# Side-chain swaps in an antibody Fv against acyl carrier protein

The target was acyl carrier protein from Legionella oakridgensis.

Target sequence: MKEKVLTIIQDVSKISHEKIDINKDLVEQGIDSLDMFDILFKLQEEFNIKISEESIANNEWTSISKIISQLNKLH

Starting Fv, numbered sequentially along each chain: VH: EVQLVQSGAEVKKPGESLRISCKGSGYTFTSYWIEWVRQMPGKGLEWMGDINTYNSNTNYSPSFQGHVTISADKSISTAYLQWSSLKASDTAMYYCARIGKGTGPAFAYWGQGTLVTVSS VL: DIVMTQTPLSLPVTPGEPASISCKSSQSLLYSGYSNYYPTWYLQKPGQSPQLLIYWKNNRASGVPDRFSGSGSGTDFTLKISRVEAEDVGVYYCQNPLLDRYTFGQGTKLEIK

In silico complex, binder last:
């Protein structure tokens, strides 16, 4: 799970995942809003899930640690 | 080739039950959600809800929550849309759809539609 | 819910002329930090199921001619047909691709006059 998430983030953003703090918001680390949507769409496809508008509005997908926490609940 | 093949047209009376089907072929059925879309006569498209075909988890549009049931039988690669008691206002074309690989949430594949007519 | 508003609702076009269909979302995103999205576009030809035309980041779907293109940003988006052909008649829909609710615009009926 974690490796797939990191691969998706690196593939979309072109930022090595080793340079990304897992607890900080991705948008604070050079990942723009278009990259964030690309990441969310790829997570939906990779893990066969639906990401609710509510969870996005509640900032539940904004860091690597939050993404992994959400995937553990939904997967 | 990915195909979604729906059951044939239905003519029903108010109060009757109905289940229509959508059979997926040409792909791994359990790898994609099935979407349901209503089109009332002369009107636009309305998303109704969807189902995870692997575990049967469902989402419903608020407008359709409690009015229809979405289900699937993965052993025969088929999703269903069901009413326990039809109303005249359920007269519509019903489509199933699936997202495309790598398209994000875009509905790349559509069934041919099932026309449901409910009249007294 | 995000409302997708299409204009015009009816679009008569002379063959060979360009056509342009507007789609406006009622808001860009549900939370801060995300300001843009790209609607999905469909064509429903008379008597047929909808077919995908344009998806995320204005990509054309497989088999869609290059006379179809998407553009726009923020909340204002456009589907353009550079030269309308008779086979392009039908109803065009935009769709919100970012939410688990998948709301559609009202549709734009393109007709040959």
């Amino acid at each position: 799970m974690k490796e797939k998430v990191l691969t998706i983030i690196q593939d979309v953003s072109k930022i090595s995942h080793e340079k990304i703090d897992i607890n900080k918001d991705l948008v604070e680390q050079g990942i723009d809003s278009l990259d964030m949507f690309d990441i969310l769409f790829k997570l939906q496809e990779e893990f066969n899930i639906k990401i609710s508008e509510e969870s996005i509005a509640n900032n539940e997908w904004t860091s690597i640690s939050k993404i992994i926490s959400q995937l553990n609940k939904l997967h | 080739e990915v195909q979604l093949v729906q059951s044939g047209a239905e003519v029903k009376k108010p109060g009757e039950s109905l289940r229509i089907s959508c059979k997926g072929s040409g792909y791994t059925f359990t790898s994609y959600w099935i979407e349901w879309v209503r089109q009332m006569p002369g009107k636009g498209l309305e998303w109704m809800g969807d189902i995870n075909t692997y575990n049967s988890n469902t989402n419903y549009s608020p407008s359709f929550q409690g009015h229809v049931t979405i289900s699937a039988d993965k052993s025969i690669s088929t999703a269903y849309l069901q009413w326990s008691s039809l109303k005249a206002s359920d007269t519509a074309m019903y489509y199933c759809a699936r997202i495309g690989k790598g398209t994000g949430p875009a509905f790349a594949y559509w069934g041919q539609g099932t026309l449901v007519t409910v009249s007294s | 819910d995000i409302v997708m508003t299409q204009t015009p609702l009816s679009l008569p076009v002379t063959p060979g002329e360009p056509a342009s269909i507007s789609c406006k979302s009622s808001q860009s995103l549900l939370y801060s930090g995300y300001s843009n999205y790209y609607p999905t576009w469909y064509l429903q030809k008379p008597g047929q199921s909808p077919q995908l035309l344009i998806y995320w980041k204005n990509n054309r779907a497989s088999g869609v001619p290059d006379r179809f293109s998407g553009s726009g940003s923020g909340t204002d988006f456009t589907l353009k047909i550079s030269r309308v052909e008779a086979e392009d008649v039908g109803v065009y829909y935009c769709q919100n691709p970012l939410l688990d609710r998948y709301t559609f615009g009202q549709g734009t009926k393109l007709e040959i006059k």

All structures and binding outcomes here come from computed predictions of the interface, not from measurements.

## Round 1

With heavy-chain G102K and light-chain W56Y and K57M, predicted affinity fell sharply. The heavy-chain Gly102 backbone had hydrogen-bonded to target Glu45. Light-chain Trp56 had rested against target Phe37 and Phe41 and hydrogen-bonded to Asp38, which also formed a salt bridge with light-chain Lys57. The variant could not be placed reliably, and no single swap could be blamed.

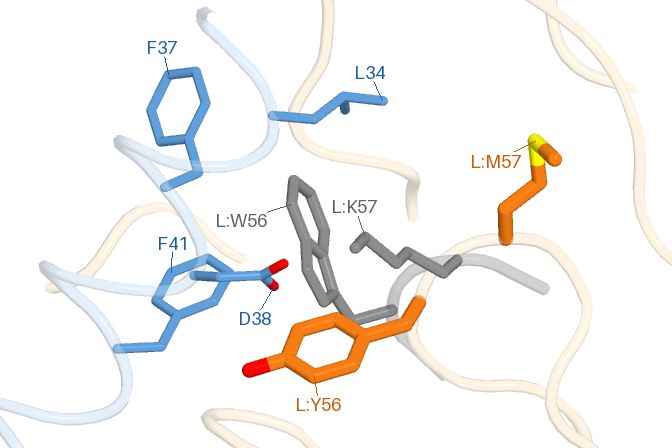
Light-chain W56Y and K57M, overlaid on the earlier pose near target Phe37, Asp38 and Phe41, with old side chains gray, new ones orange and target residues blue. Dashes in these pictures mark polar contacts in a single prediction; the text follows the consensus of the predictions, so the two can differ.

## Round 2

Heavy-chain W33N sent computed binding far down. Trp33 had covered target Asn48, Ile49 and Lys50 while hydrogen-bonding to Asn48 and its backbone. No dependable pose emerged, but asparagine probably lacked the surface to replace the indole ring.

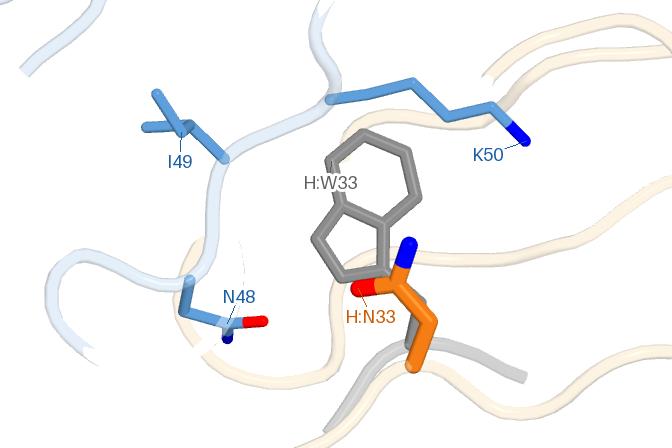
Heavy-chain W33N beside target Asn48, Ile49 and Lys50.

## Round 3

Heavy-chain N59T and P105F together decreased predicted affinity. Asn59 had only grazed target Lys50, whereas Pro105 had sat against target Phe41. Phenylalanine may have been too bulky there, though the pose was uncertain and neither swap was tested alone.

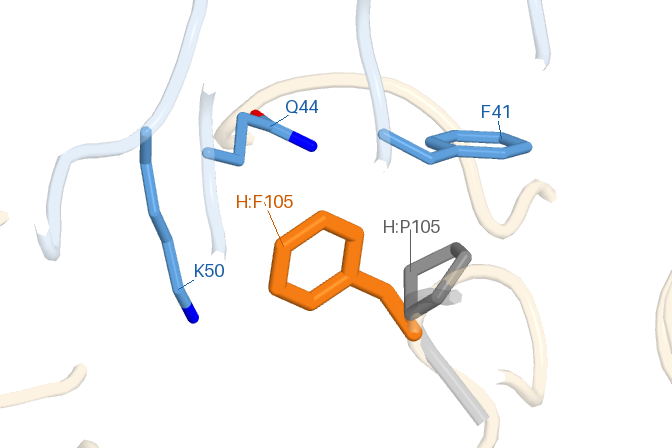
Heavy-chain P105F near target Phe41, Gln44 and Lys50.

## Round 4

Heavy-chain W33S was strongly disfavored by the calculation. As with asparagine, the complex was poorly defined, suggesting that a small polar side chain could not span the target loop from Asn48 to Lys50.

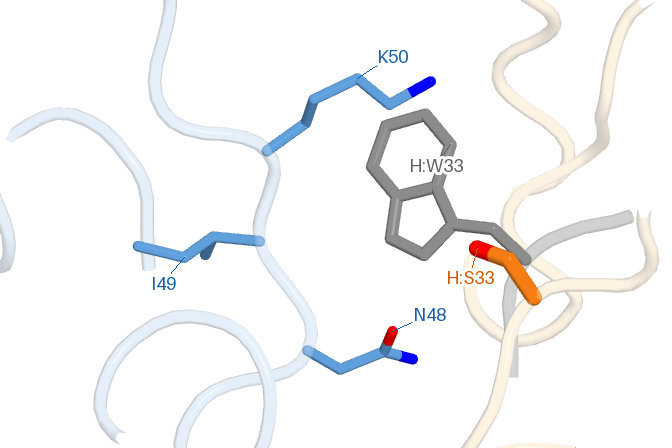
Heavy-chain W33S beside target Asn48, Ile49 and Lys50.

## Round 5

When heavy-chain W33N was paired with light-chain Y31V, the modelled interface deteriorated. The pair removed the tryptophan from the target's Asn48 loop and the tyrosine from target Ile56 and Ala57. Without a trustworthy pose, the contacts did not explain why the drop was milder than with W33N alone.

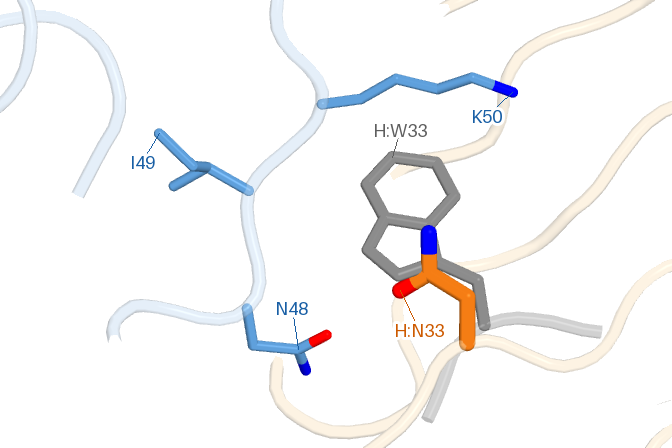
Heavy-chain W33N with target Asn48, Ile49 and Lys50.

## Round 6

Predicted affinity fell steeply with heavy-chain S31K, D50N and G102L. Ser31 had brushed target Asn48, Asp50 had formed a salt bridge with target Lys50, and the Gly102 backbone had bonded to target Glu45. Losing the charge or crowding the glycine site could each have contributed, but the new pose was unreliable.

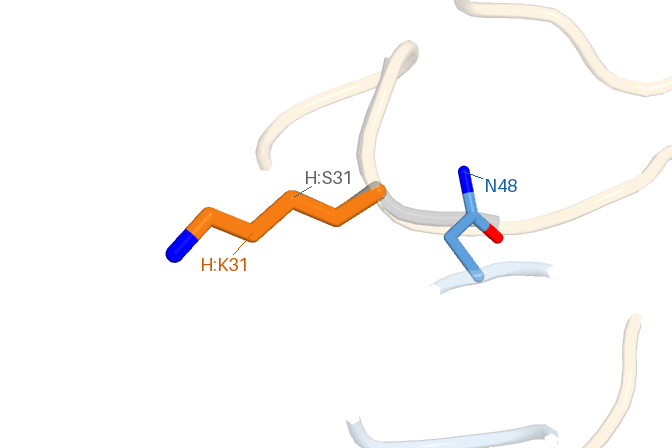
Heavy-chain S31K, overlaid on the earlier pose near target Asn48.

## Round 7

With heavy-chain A108L and light-chain A61F, predicted affinity rose, and this variant became the current lead. Neither position made lasting contact with the target before or after. Light-chain Tyr34, however, gained contact with target Leu40 and Ile56. The larger hydrophobic residues may have repositioned the binding loops indirectly; their separate effects were unknown.

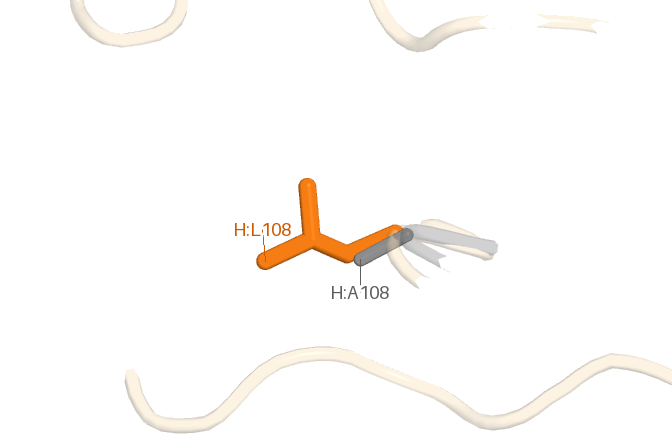
Heavy-chain A108L, with no target residue close enough to show.

## Round 8

Light-chain W56Y, now alone, lowered computed binding relative to the current lead. Tyrosine stayed against target Phe41 but lost tryptophan's contact with Phe37 and its hydrogen bond to Asp38. Light-chain Leu98 also left target Phe37. The indole apparently suited this patch by combining a broad aromatic face with a well-placed hydrogen-bond donor.

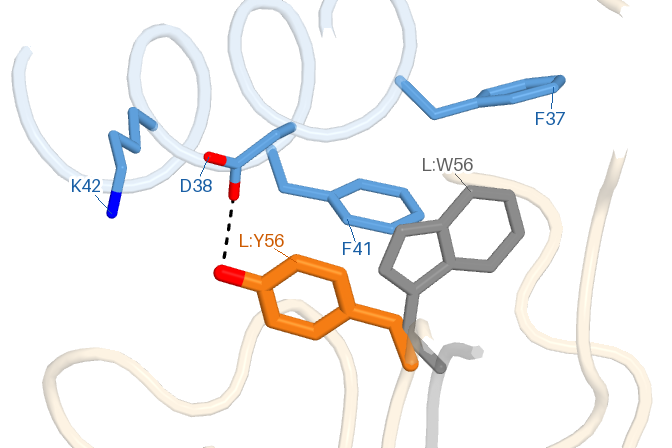
Light-chain W56Y near target Phe37, Asp38 and Phe41.

## Round 9

The combination of heavy-chain S31L, D50E and N59E was heavily disfavored by the calculation. Ser31 and Asn59 had been marginal contacts, while Asp50 had paired with target Lys50. Glutamate preserved that negative charge, so reach or crowding may have mattered, although no firm pose was available to show it.

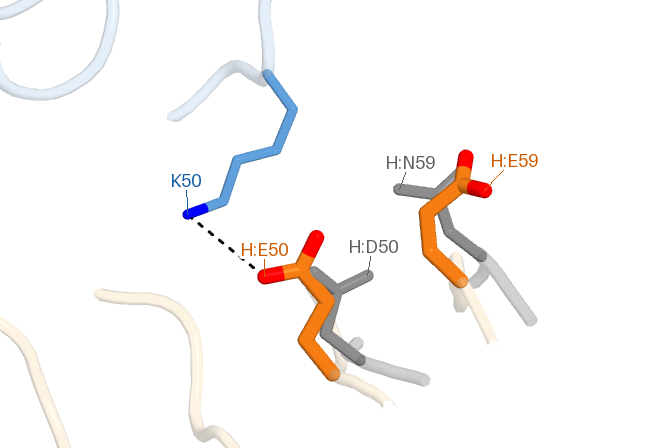
Heavy-chain D50E and N59E around target Lys50.

## Round 10

Light-chain Q27Y left predicted affinity essentially unchanged and was not kept. Neither glutamine nor tyrosine engaged the target consistently. A new contact between light-chain Tyr38 and target Leu34 brought no evident benefit.

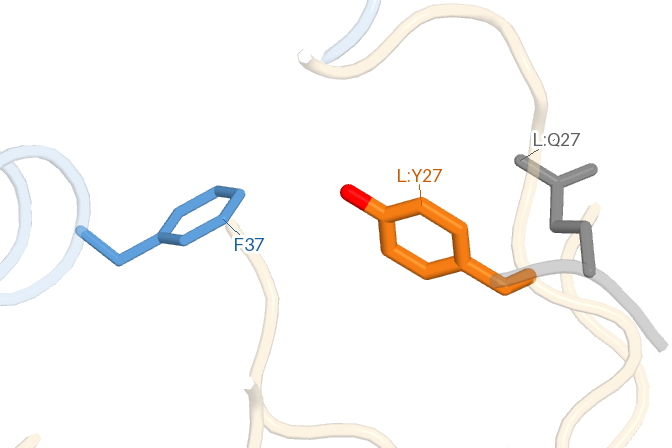
Light-chain Q27Y near target Phe37, with the old binder overlaid on the new pose.

## Round 11

Computed binding went down with light-chain Y31H. In the current lead, Tyr31 lay against target Phe37, Glu53, Ile56 and Ala57 and hydrogen-bonded to Glu53. Histidine retained only Ala57, probably because its smaller, more polar ring could not cover this largely hydrophobic patch. Light-chain Tyr38 again reached target Leu34 without making up the loss.

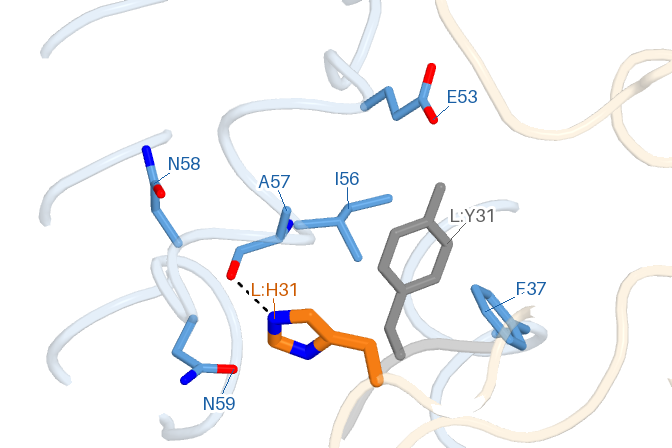
Light-chain Y31H near target Phe37, Glu53, Ile56 and Ala57.

## Round 12

Heavy-chain W33E and I99Q, together with light-chain G33T, caused a large decrease in predicted affinity. Heavy-chain Ile99 had made no persistent target contact, and light-chain Gly33 had only skimmed target Val27, Ser33 and Met36. The pose was unresolved, but given the earlier single swaps, losing heavy-chain Trp33 was a plausible cause.

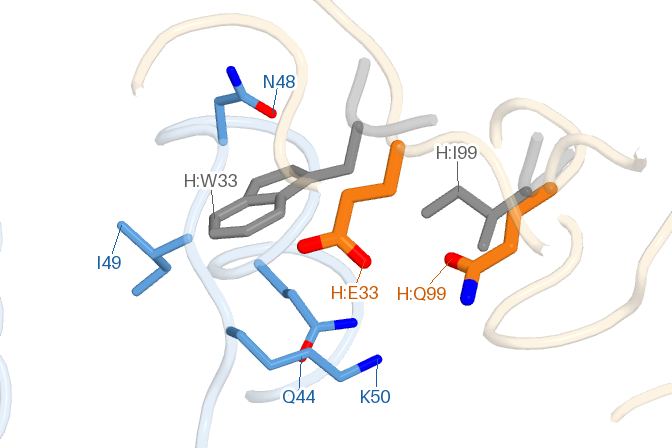
Heavy-chain W33E and I99Q near target Gln44, Asn48, Ile49 and Lys50.

## Round 13

With heavy-chain T30D and Y32R and light-chain D100G, the modelled interface deteriorated severely. The heavy-chain Thr30 backbone had bonded to target Asn48, and neighboring Tyr32 had lightly touched target Glu45 and Asn48. Light-chain Asp100 had contacted target Ser52 and bonded to the Glu53 backbone. The variant gave no credible pose, leaving the cause open.

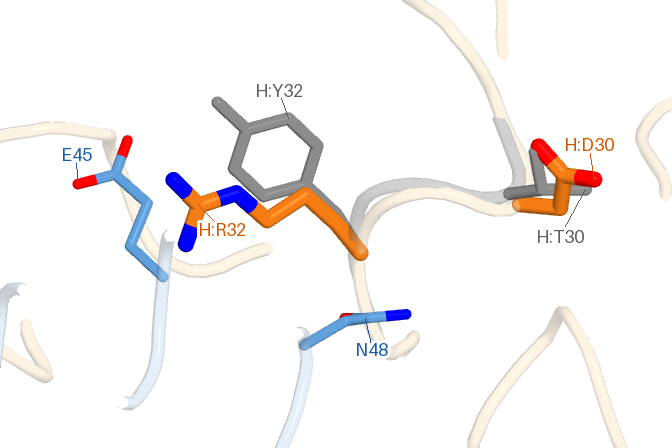
Heavy-chain T30D and Y32R, overlaid on the earlier pose near target Glu45 and Asn48.

## Round 14

Light-chain K57F decreased predicted affinity. Phenylalanine kept lysine's contact with target Leu34 but could not form the salt bridge to Asp38, and light-chain Trp56 lost its hydrogen bond to the same aspartate. Light-chain Tyr34 traded target Leu40 for Ser33, and light-chain Leu98 left Phe37. The positive charge seemed to help anchor this region.

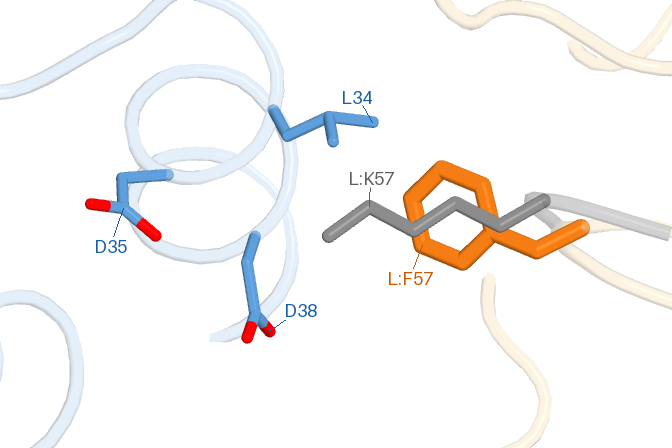
Light-chain K57F near target Leu34, Asp35 and Asp38.

## Round 15

Predicted affinity fell with heavy-chain W33M, though less than with asparagine or serine alone in earlier rounds. Methionine still covered target Asn48, Ile49 and Lys50, but only its backbone hydrogen-bonded to Asn48. Light-chain Tyr34 also slid from target Met36, Leu40 and Ile56 toward Ser33 and Leu34. Hydrophobic bulk apparently replaced only part of what tryptophan supplied.

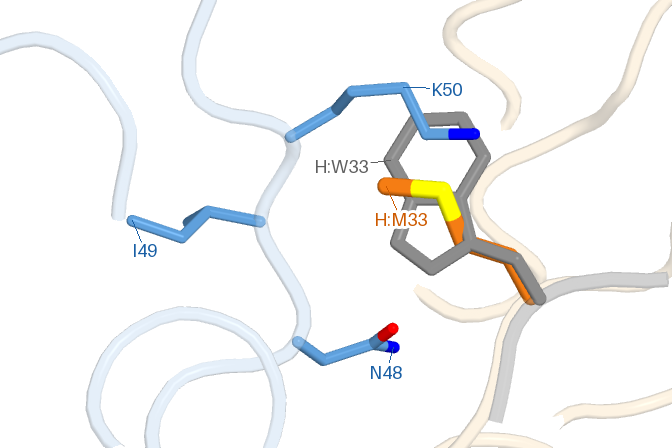
Heavy-chain W33M beside target Asn48, Ile49 and Lys50.

## Round 16

The calculation disfavored heavy-chain S31Q combined with light-chain L99Q. Heavy-chain position 31 remained at the fringe of target Asn48. Light-chain Leu99 had nestled among target Phe41, Gln44, Ile51 and Ile56; glutamine added a hydrogen bond to Gln44 but lost Ile56, while light-chain Tyr34 lost target Leu40 and Ile56. A polar amide may have fitted this mostly nonpolar site poorly, although the swap was not isolated.

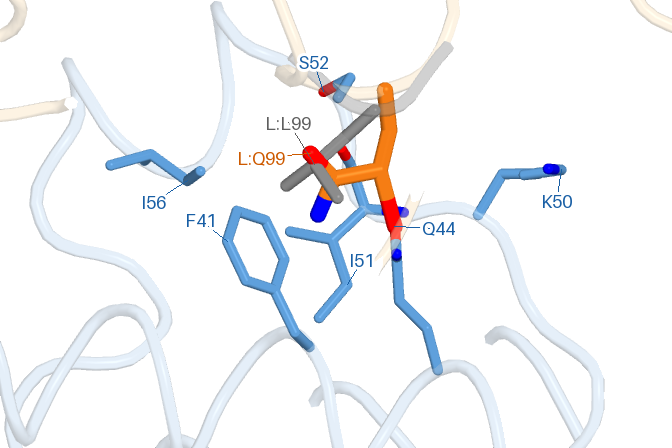
Light-chain L99Q among target Phe41, Gln44, Ile51 and Ile56.

## Round 17

Light-chain L98G increased predicted affinity and was carried into the current lead. Leucine had pressed against target Phe37 and Glu53, whereas glycine only brushed Phe41 and Glu53. Elsewhere in the light chain, the Leu99 backbone gained a hydrogen bond to target Gln44, and Tyr38 and Trp56 reached target Leu34, although Tyr34 lost target Met36, Phe37 and Leu40. Removing the side chain may have let the loop settle more favorably.

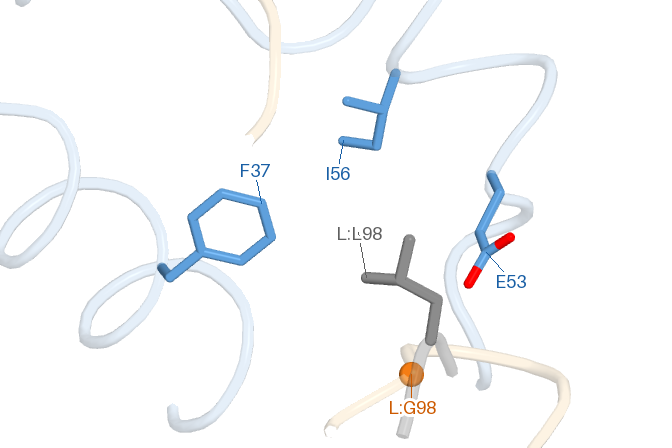
Light-chain L98G near target Phe37, Glu53 and Ile56.

## Round 18

Computed binding went up with heavy-chain S31D and light-chain L29Y and L30S, and all were kept. Light-chain Leu29 had by then only grazed target Phe37, but tyrosine lay against both Phe37 and Glu53. Light-chain Ser30 gave up leucine's faint contact with Phe37, and heavy-chain Asp31 stayed peripheral to target Asn48. The added aromatic contact was a plausible explanation, but was not tested separately.

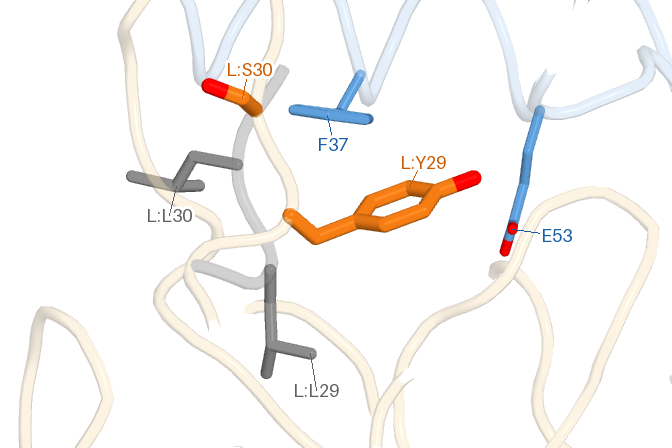
Light-chain L29Y and L30S near target Phe37 and Glu53.

## Final design and target preferences

The best design came from round 18, with a confidently modelled interface and predicted affinity far above the start. It carried heavy-chain S31D and A108L and light-chain L29Y, L30S, A61F and L98G.

Final sequence: VH: EVQLVQSGAEVKKPGESLRISCKGSGYTFTDYWIEWVRQMPGKGLEWMGDINTYNSNTNYSPSFQGHVTISADKSISTAYLQWSSLKASDTAMYYCARIGKGTGPAFLYWGQGTLVTVSS VL: DIVMTQTPLSLPVTPGEPASISCKSSQSYSYSGYSNYYPTWYLQKPGQSPQLLIYWKNNRFSGVPDRFSGSGSGTDFTLKISRVEAEDVGVYYCQNPGLDRYTFGQGTKLEIK

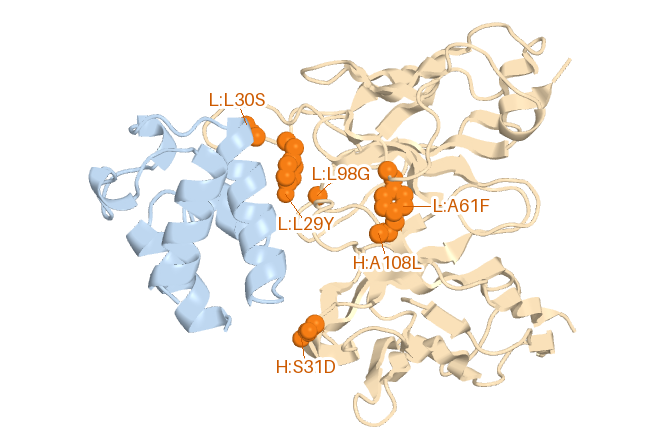
The final complex, with the target pale blue, the binder pale orange and side chains that differ from the start as orange spheres.

The predictions favored large aromatic residues at the main contact sites: heavy-chain Trp33 over the target loop from Asn48 to Lys50, light-chain Trp56 against target Phe37 and Phe41, and light-chain Tyr31 against target Phe37, Leu40 and Ile56. Light-chain Tyr29 and Leu99 and heavy-chain Pro105 extended that hydrophobic cover, though their individual roles were less certain. Complementary charges accompanied it, with light-chain Lys57 pairing with target Asp38, and heavy-chain Glu35 and Asp50 with target Lys50. Glycine was preferred to leucine at light-chain position 98.

The calculations argued against smaller replacements for heavy-chain Trp33 or light-chain Tyr31 and Trp56, and against removing the charge of light-chain Lys57. On weaker evidence from combined swaps, they also discouraged altering heavy-chain Asp50, enlarging heavy-chain Gly102 or Pro105, and making light-chain Leu99 polar.